The target was a DUF4371 domain-containing protein from Brassica, possibly represented here by a single domain.

Target sequence: MSVLFIVFKEVKKKNALLGRSFKTNKFKALLNLALSRLSILKNQRQVRCSQAISDVTDLLNLGHHENAYHRVDHVIKDQNTLDVLFFIHGYFTLLLDRVHLLEHNTTHLLRYLTIFKRGI

Starting minibinder sequence: MYDDDEKEIIEILAEVLDYLLQSSGPDDEEVDRFLREFAEAIDSAEDDPESKRSVFLRLLDALLEKLDRRIRR

In silico complex, binder last:
């Protein structure tokens, strides 16, 4: 069992004592705002990464290999952050698609869709 | 240290997950399934280059610290 999931369960246990309830429209608004913020970060980082790759290419073409190698480290870091942004954005998109299932607690339908995806 | 984009990613992630965690009951199977799948996907990023794993681990550490503070309140 993931350490992160264990933390999630402990937070849920504590918060359940507060008696809060799920409001579908509020969660949809939260997800849409989060996806919009993530898309802005993705676009900005993608532009920065493309420029950094172009800079490395220019340095190599000029024979400035040591400077190019130094810049490559920054390119790798930018690409790793971009990959994380795509990953999180994908999961929030999937969650938004499922938000009505959370409201109706349709476990059979969700279980069927999950098995169908994993049957590959 | 986290740059400004990484801090924003952590804040966005924490806001969404905190709402799920605050608003679901202890036995809400659909929320638990989503949280488990998300946690396992983060843990399963082992086929990433070491640099990609380092970014994920930093985000994971920040998220755990932020959630842990909420448990201690």
């Amino acid at each position: 069992m993931s350490v992160l999931f264990i933390v999630f369960k402990e937070v849920k246990k504590k918060n359940a004592l507060l008696g809060r309830s799920f409001k579908t429209n509020k969660f949809k608004a939260l997800l849409n705002l989060a996806l919009s913020r993530l898309s802005i970060l993705k676009n900005q980082r993608q532009v920065r990464c493309s420029q950094a790759i172009s800079d490395v290419t220019d340095l190599l073409n000029l024979g400035h290999h040591e400077n190019a190698y130094h810049r490559v480290d920054h390119v790798i870091k930018d690409q790793n952050t971009l990959d994380v942004l795509f990953f999180i954005h994908g999961y929030f998109t999937l969650l938004l698609d499922r938000v009505h299932l959370l409201e109706h607690n349709t476990t059979h339908l969700l279980r069927y869709l999950t098995i169908f995806k994993r049957g590959i | 240290m986290y740059d400004d984009d990484e801090k924003e990613i952590i804040e966005i992630l924490a806001e969404v997950l905190d709402y799920l965690l605050q608003s679901s009951g202890p036995d809400d199977e659909e929320v638990d399934r989503f949280l488990r799948e998300f946690a396992e996907a983060i843990d399963s990023a082992e086929d990433d280059p070491e640099s990609k794993r380092s970014v994920f681990l930093r985000l994971l550490d920040a998220l755990l610290e932020k959630l842990d503070r909420r448990i201690r309140r």

All structures and binding outcomes described here were computed by a predictive model, and none was measured.

## Variant 1: D18V, F56Y and L64T

Together, D18V, F56Y and L64T were predicted to strengthen binding greatly, and this variant became the template for further replacements. Where Asp18 had lacked a steady contact, valine packed against target Val11, Lys12 and Asn15. Binder Tyr56 kept target Val84 and exchanged Phe87 for Ile88, while binder Thr64 hydrogen-bonded to target Tyr91 instead of touching Leu4 and Val7. The binder also shifted, so no single replacement could be credited.

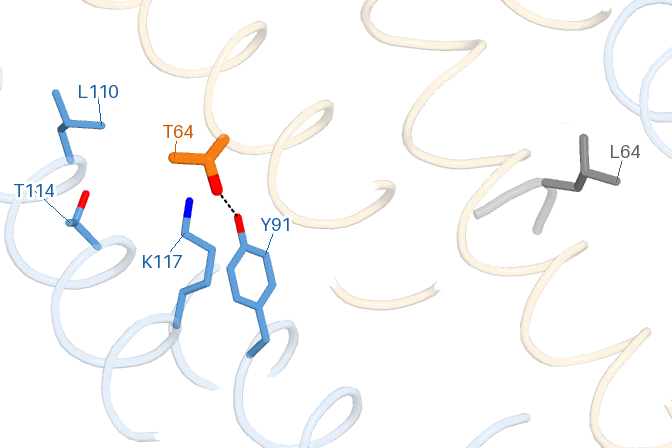
L64T near target Tyr91 and Lys117, with the old binder overlaid on the new pose, the old side chain gray, the new one orange and target residues blue. Only one of the repeated predictions is pictured each time, with dashes for its possible hydrogen bonds; a bond that most other predictions lack is treated as absent in the text.

## Variant 2: E8D and Y19W

The pair E8D and Y19W underperformed in silico and was dropped. The shorter Asp8 lost the salt bridge to target Arg37. Binder Trp19 still lay against target Phe22, Phe27 and Leu30, but lacked the tyrosine's contact with Leu18 and hydrogen bond to the Lys23 backbone. Either lost polar interaction may have mattered.

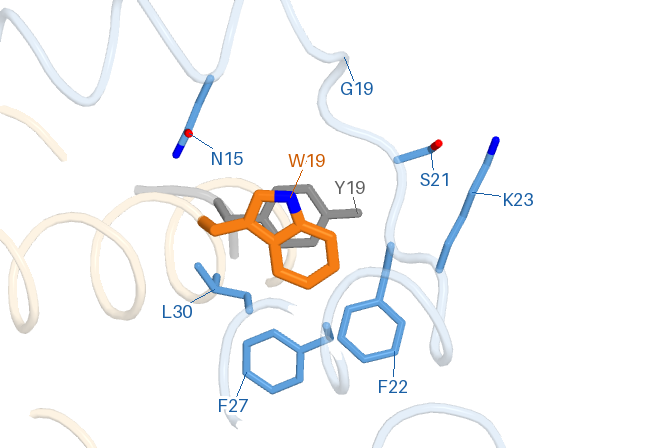
Y19W among target Phe22, Lys23, Phe27 and Leu30.

## Variant 3: I42L and L63I

Combining I42L and L63I was computed to be favorable, giving a new template. Binder position 42, in the second helix, still touched target Leu4, and position 63, in the third, still touched target Phe92. Unchanged partners left the gain unexplained, although moving a side-chain branch may have improved the fit.

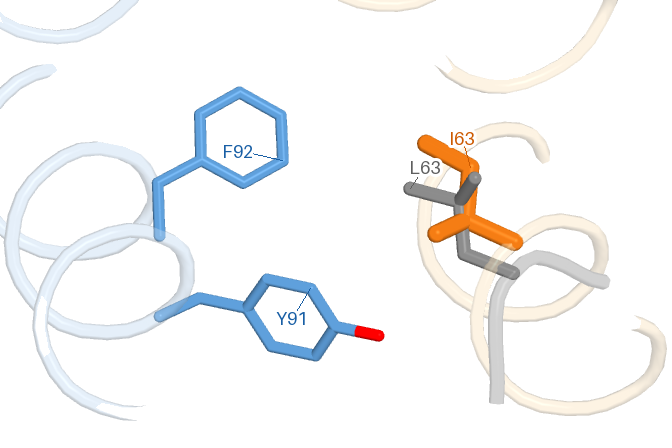
L63I beside target Tyr91 and Phe92.

## Variant 4: E15D and L57V

With E15D and L57V, binding was predicted to weaken sharply, and the template was retained. Binder Asp15 kept the salt bridge to target Arg37 but lost Val11 and Asn15, while binder Val57 no longer reached target Phe87. Shortening both side chains may have loosened the fit, consistent with an accompanying shift in pose.

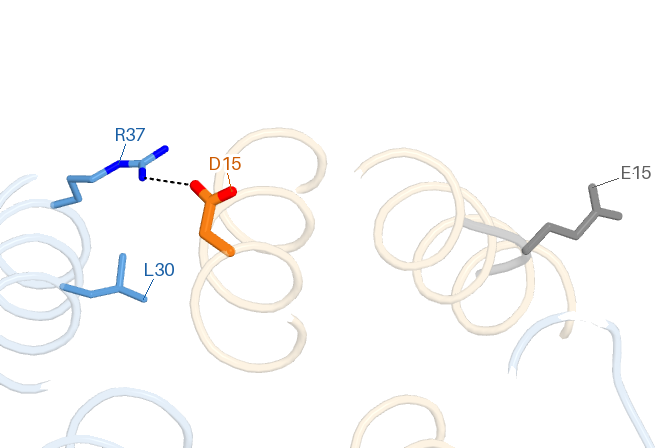
E15D near target Leu30 and Arg37, with the old binder overlaid on the new pose.

## Variant 5: D3E, I10M and D27Q

The variant carrying D3E, I10M and D27Q underperformed severely in silico and was discarded. Binder Glu3 lost the salt bridge to target Arg45, and binder Gln27 lost a marginal contact with Arg20. In the first helix, Met10 touched target Phe8 as well as Leu4, so wider hydrophobic contact did not ensure a better outcome.

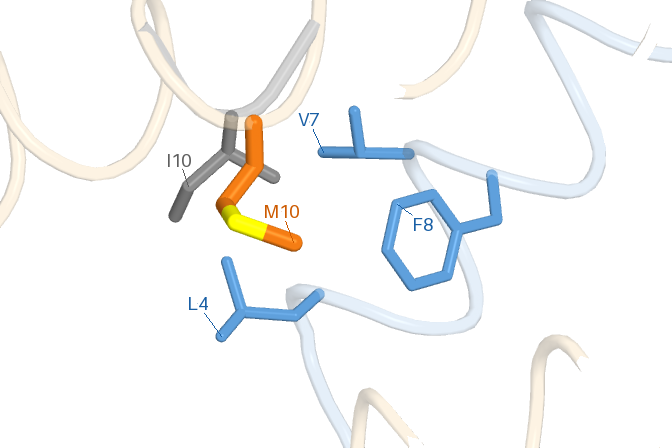
I10M beside target Leu4, Val7 and Phe8.

## Variant 6: D3S and R36E

D3S with R36E left predicted binding essentially unchanged, so the template stood. Binder Ser3 only grazed target Arg45, and binder position 36 stayed against target Phe5 despite its reversed charge. The salt bridge from Asp3 thus appeared dispensable, making its loss an unlikely sole cause of the preceding result.

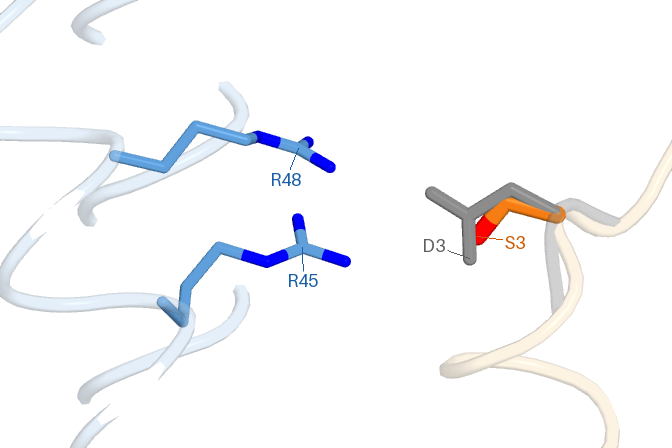
D3S near target Arg45 and Arg48.

## Variant 7: E15M and Q22E

E15M and Q22E together outperformed the template in silico and were carried forward. Binder Met15 gave up the salt bridge to target Arg37 but packed against Leu30, Leu33 and Ala34, a nonpolar patch suited to a flexible hydrophobic side chain. Where Gln22 had made only glancing contacts, glutamate packed against target Lys12 and formed a salt bridge and backbone hydrogen bond with Arg20. Either replacement could have supplied the gain.

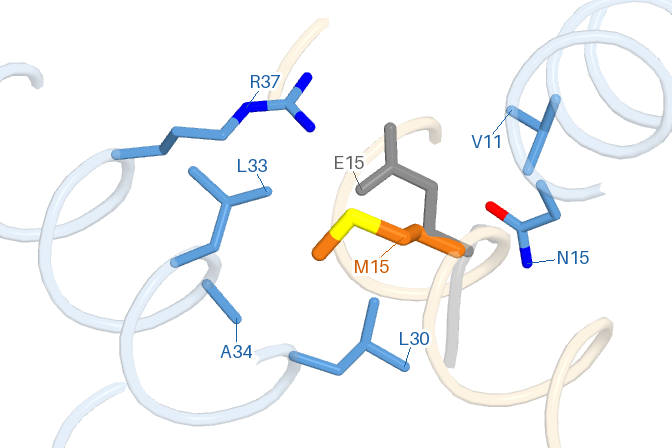
E15M near target Leu30, Leu33, Ala34 and Arg37.

## Variant 8: R36D and I71E

R36D and I71E were computed to be roughly neutral and were not adopted. Binder Asp36 remained on target Phe5 and added a salt bridge to Lys9, whereas binder Glu71 largely lost the isoleucine's packing on target Leu102, Thr106 and Leu109. The effects may have cancelled, or both positions may have mattered little.

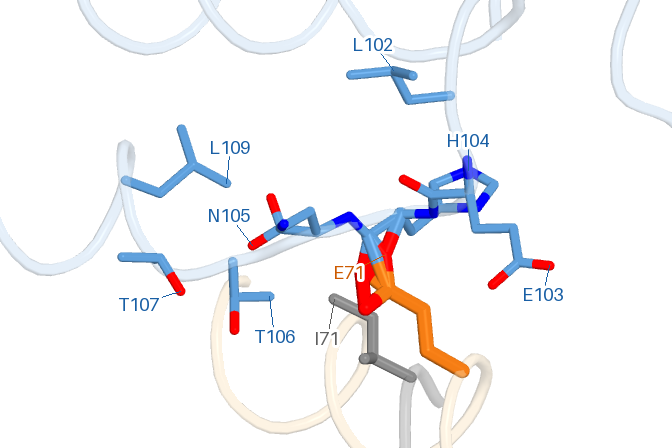
I71E near target Leu102, Asn105, Thr106 and Leu109.

## Variant 9: L13I and M15D

L13I together with M15D proved highly unfavorable in the computation, and neither was kept. Binder Ile13 retained target Ile88 but lost Phe92. Binder Asp15 formed salt bridges with target Lys14 and Arg37 but left the patch around Leu30. As in variant 4, aspartate here accompanied a steep decline, suggesting a need for a longer side chain, although it was never tested alone.

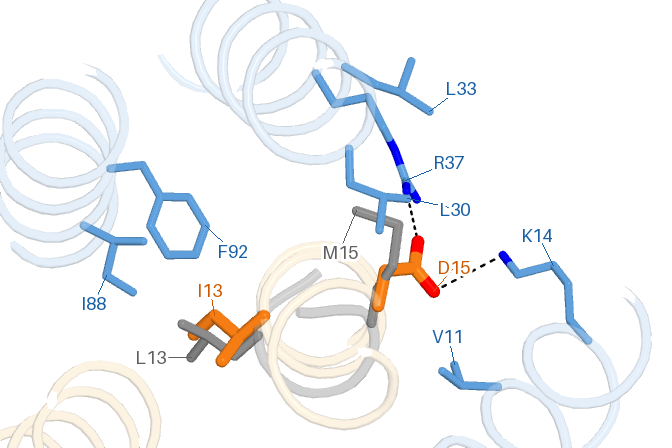
M15D and L13I with target Lys14, Leu30, Arg37, Ile88 and Phe92.

## Variant 10: L20W, E22W and I71W

Introducing L20W, E22W and I71W was predicted to weaken binding substantially, so the template was kept. Binder Trp20 lost target Phe27, Trp22 packed on target Val11, Lys12 and Asn15 but gave up the bonds to Arg20, and Trp71 retained only target Leu102. The pose moved, perhaps because the original arrangement could not accommodate the bulky rings.

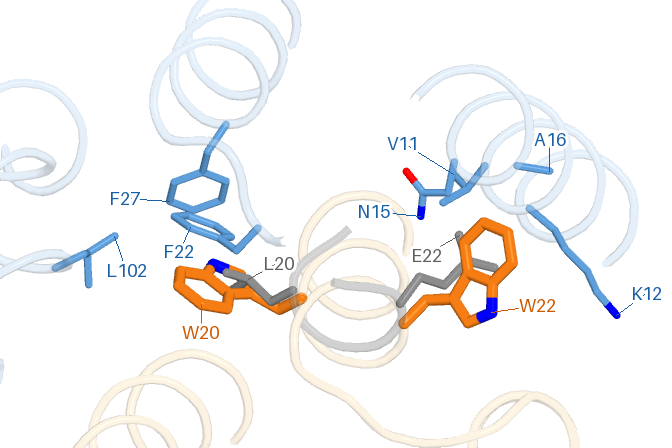
E22W and L20W near target Val11, Lys12, Asn15 and Phe27.

## Variant 11: D28W and R70W

The D28W and R70W variant underperformed in silico and was set aside. Binder Trp28 merely brushed target Lys12, with which the aspartate had formed a salt bridge, while binder position 70 remained against target Phe22. Removing an acid beside this basic surface was a plausible cause.

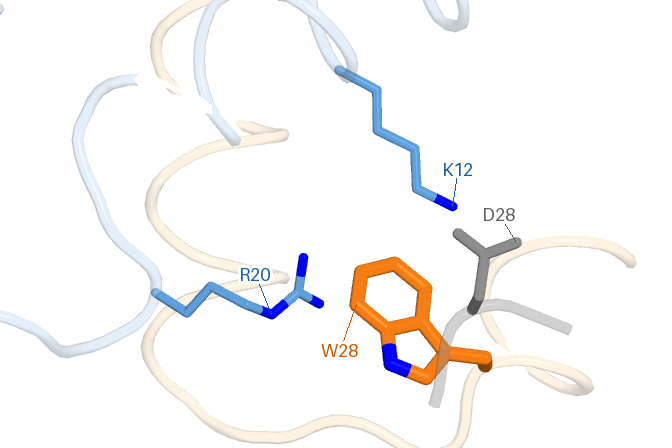
D28W near target Lys12 and Arg20, with the old binder overlaid on the new pose.

## Variant 12: I12E, Y19M and I71L

I12E, Y19M and I71L were jointly computed to be strongly unfavorable and were not retained. The complex could not be modelled reliably, so new contacts were unknown. In the template, binder Ile12 had packed against target Ala34, Arg37 and Leu38, and Tyr19 against the region around target Phe22 and Phe27. Placing a charge at the former or removing the ring from the latter was probably more disruptive than the conservative I71L.

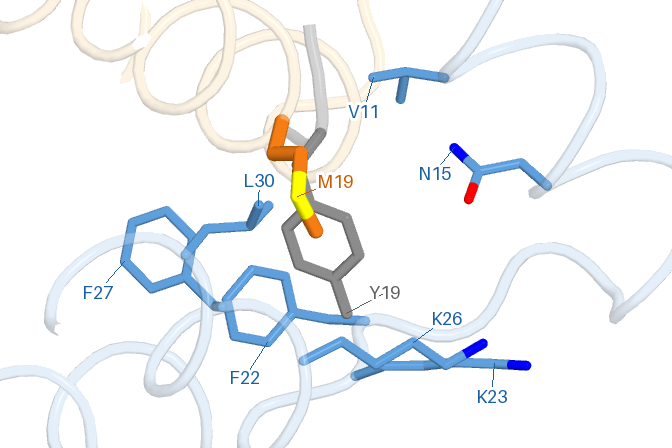
Y19M with target Phe22, Lys23, Phe27 and Leu30.

## Variant 13: E6K, L67K and D68F

Predicted binding weakened markedly with E6K, L67K and D68F, leaving the template in place. The pose changed, and none of the new side chains held a steady contact. Binder Glu6 had only skimmed target Thr81 and Asp68 had touched Leu110, but binder Leu67 had sat among target Phe27, Leu95 and Leu102. A lysine in that hydrophobic site was the likeliest liability.

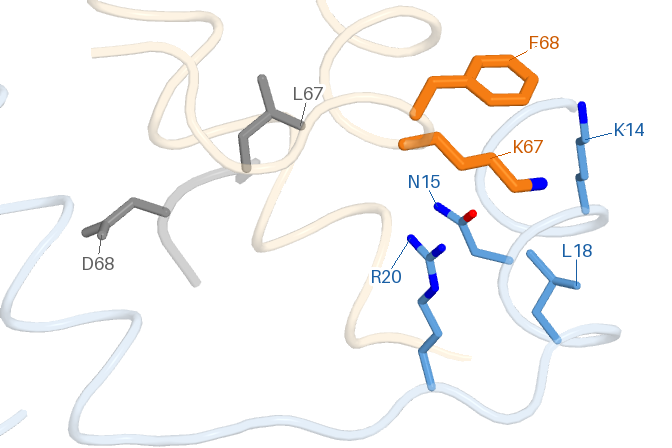
L67K and D68F with target Lys14, Asn15, Leu18 and Arg20, the old binder overlaid on the new pose.

## Variant 14: F38Y, D61E and R70I

The combination of F38Y, D61E and R70I performed on a par with the template in silico and did not displace it. Binder Tyr38 made lighter contact with target Phe8, Glu61 lost the salt bridge to target Lys117, and Ile70 preserved packing on target Phe22. Neither original charge appeared essential in this combination.

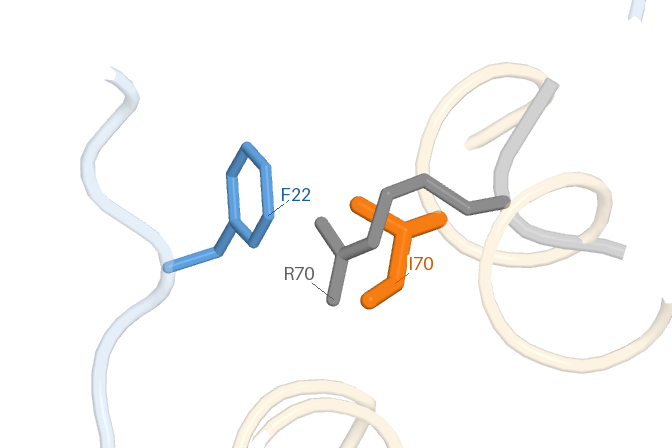
R70I beside target Phe22.

## Variant 15: L20V and L35Q

L20V with L35Q was computed to be unfavorable and was dropped. Binder Val20 still touched target Phe27, while Gln35 kept target Phe8 but lost Phe5. A polar amide probably suited these aromatic rings less than leucine did, though the smaller valine may also have contributed.

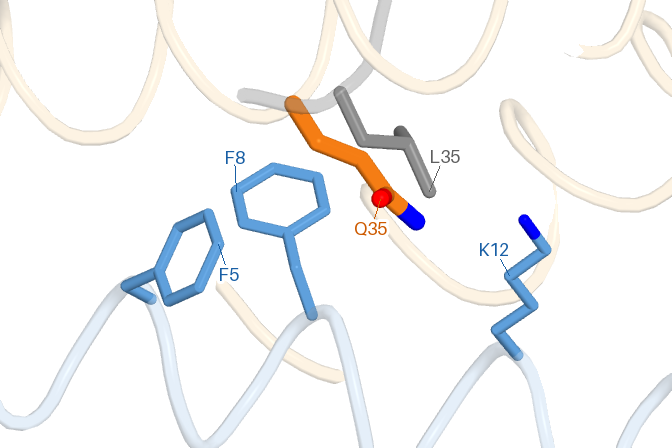
L35Q near target Phe5, Phe8 and Lys12.

## Variant 16: I9F, P26G and L57F

I9F, P26G and L57F underperformed by a wide margin in silico, and the template remained. Binder Phe9 spread beyond target Leu85 to Leu38, Val84 and Ile88, while Phe57 kept target Phe87 but lost Ile120. Binder Gly26 preserved the backbone hydrogen bond to target Arg20. These contacts did not readily explain so large a decline; crowding or a more flexible loop may have contributed.

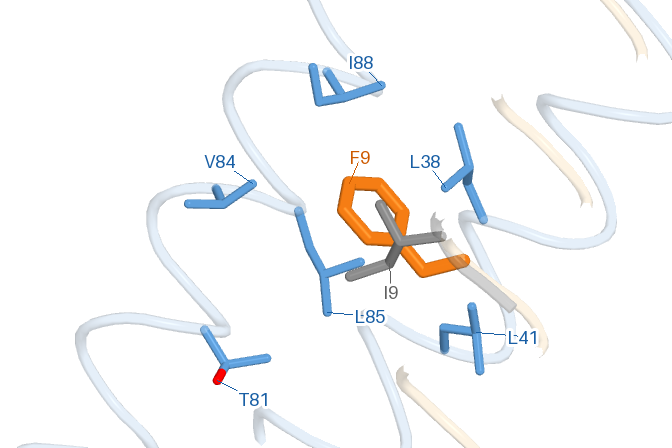
I9F among target Leu38, Val84, Leu85 and Ile88.

## Variant 17: I10T and E11A

I10T and E11A were predicted to weaken binding greatly and were discarded. Binder Thr10 touched target Phe8 instead of Leu4, while Ala11 lost the salt bridge to target Arg37 and most of its contact with Val11. Both the reduced packing and the missing charge may have counted.

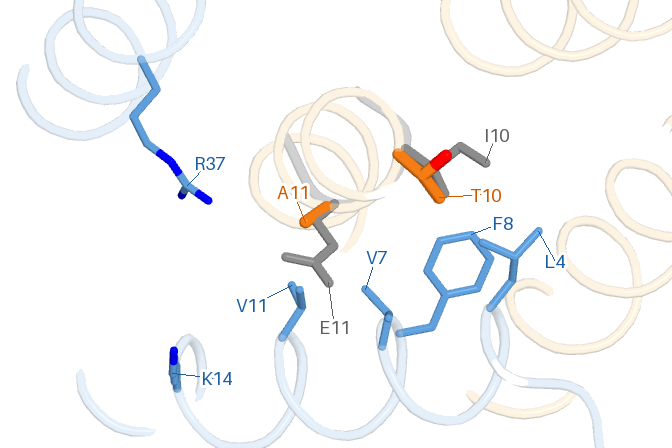
E11A and I10T near target Leu4, Phe8, Val11 and Arg37.

## The final design and the target's preferences

Variant 7 was the best design overall, carrying D18V, F56Y, L64T, I42L, L63I, E15M and Q22E. It far outperformed the starting design in silico, and its interface was modelled with confidence.

Final sequence: MYDDDEKEIIEILAMVLVYLLESSGPDDEEVDRFLREFAEALDSAEDDPESKRSVYLRLLDAITEKLDRRIRR

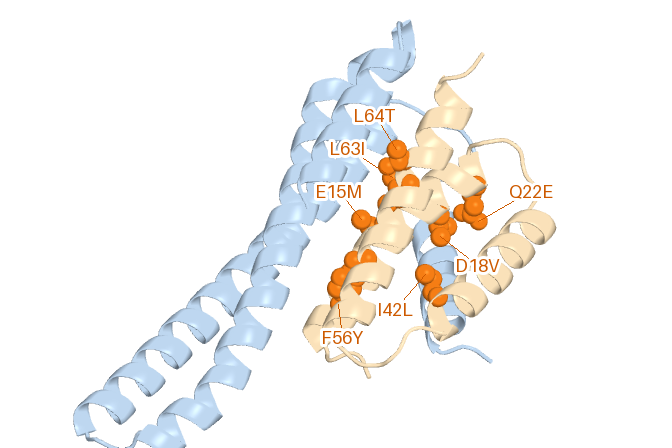
The final complex, with the target pale blue, the binder pale orange and side chains differing from the start as orange spheres.

Because replacements were always combined, preferences at individual positions remained inferences. The predictions favored aliphatic side chains on the target's nonpolar surfaces: binder Ile10 and Leu42 on target Leu4, Leu35 on Phe5 and Phe8, Val18 on Val11, Ile12 and Met15 around Ala34, Leu13 and Ile63 on Phe92, Leu20 and Leu67 on Phe27, and Leu57 on Phe87. They also favored binder Tyr19, which combined packing with hydrogen bonds to the target backbone, and Thr64, whose hydroxyl suited target Tyr91.

Acids were favored opposite basic residues, with binder Glu8 and Glu11 facing target Arg37, Glu22 facing Arg20 and Asp28 facing Lys12. Binder positions 3, 36, 61, 70 and 71 appeared more tolerant. The predictions argued against charges at binder positions 12 and 67, aspartate at 15, and added bulk from tryptophan or phenylalanine at the sites tried.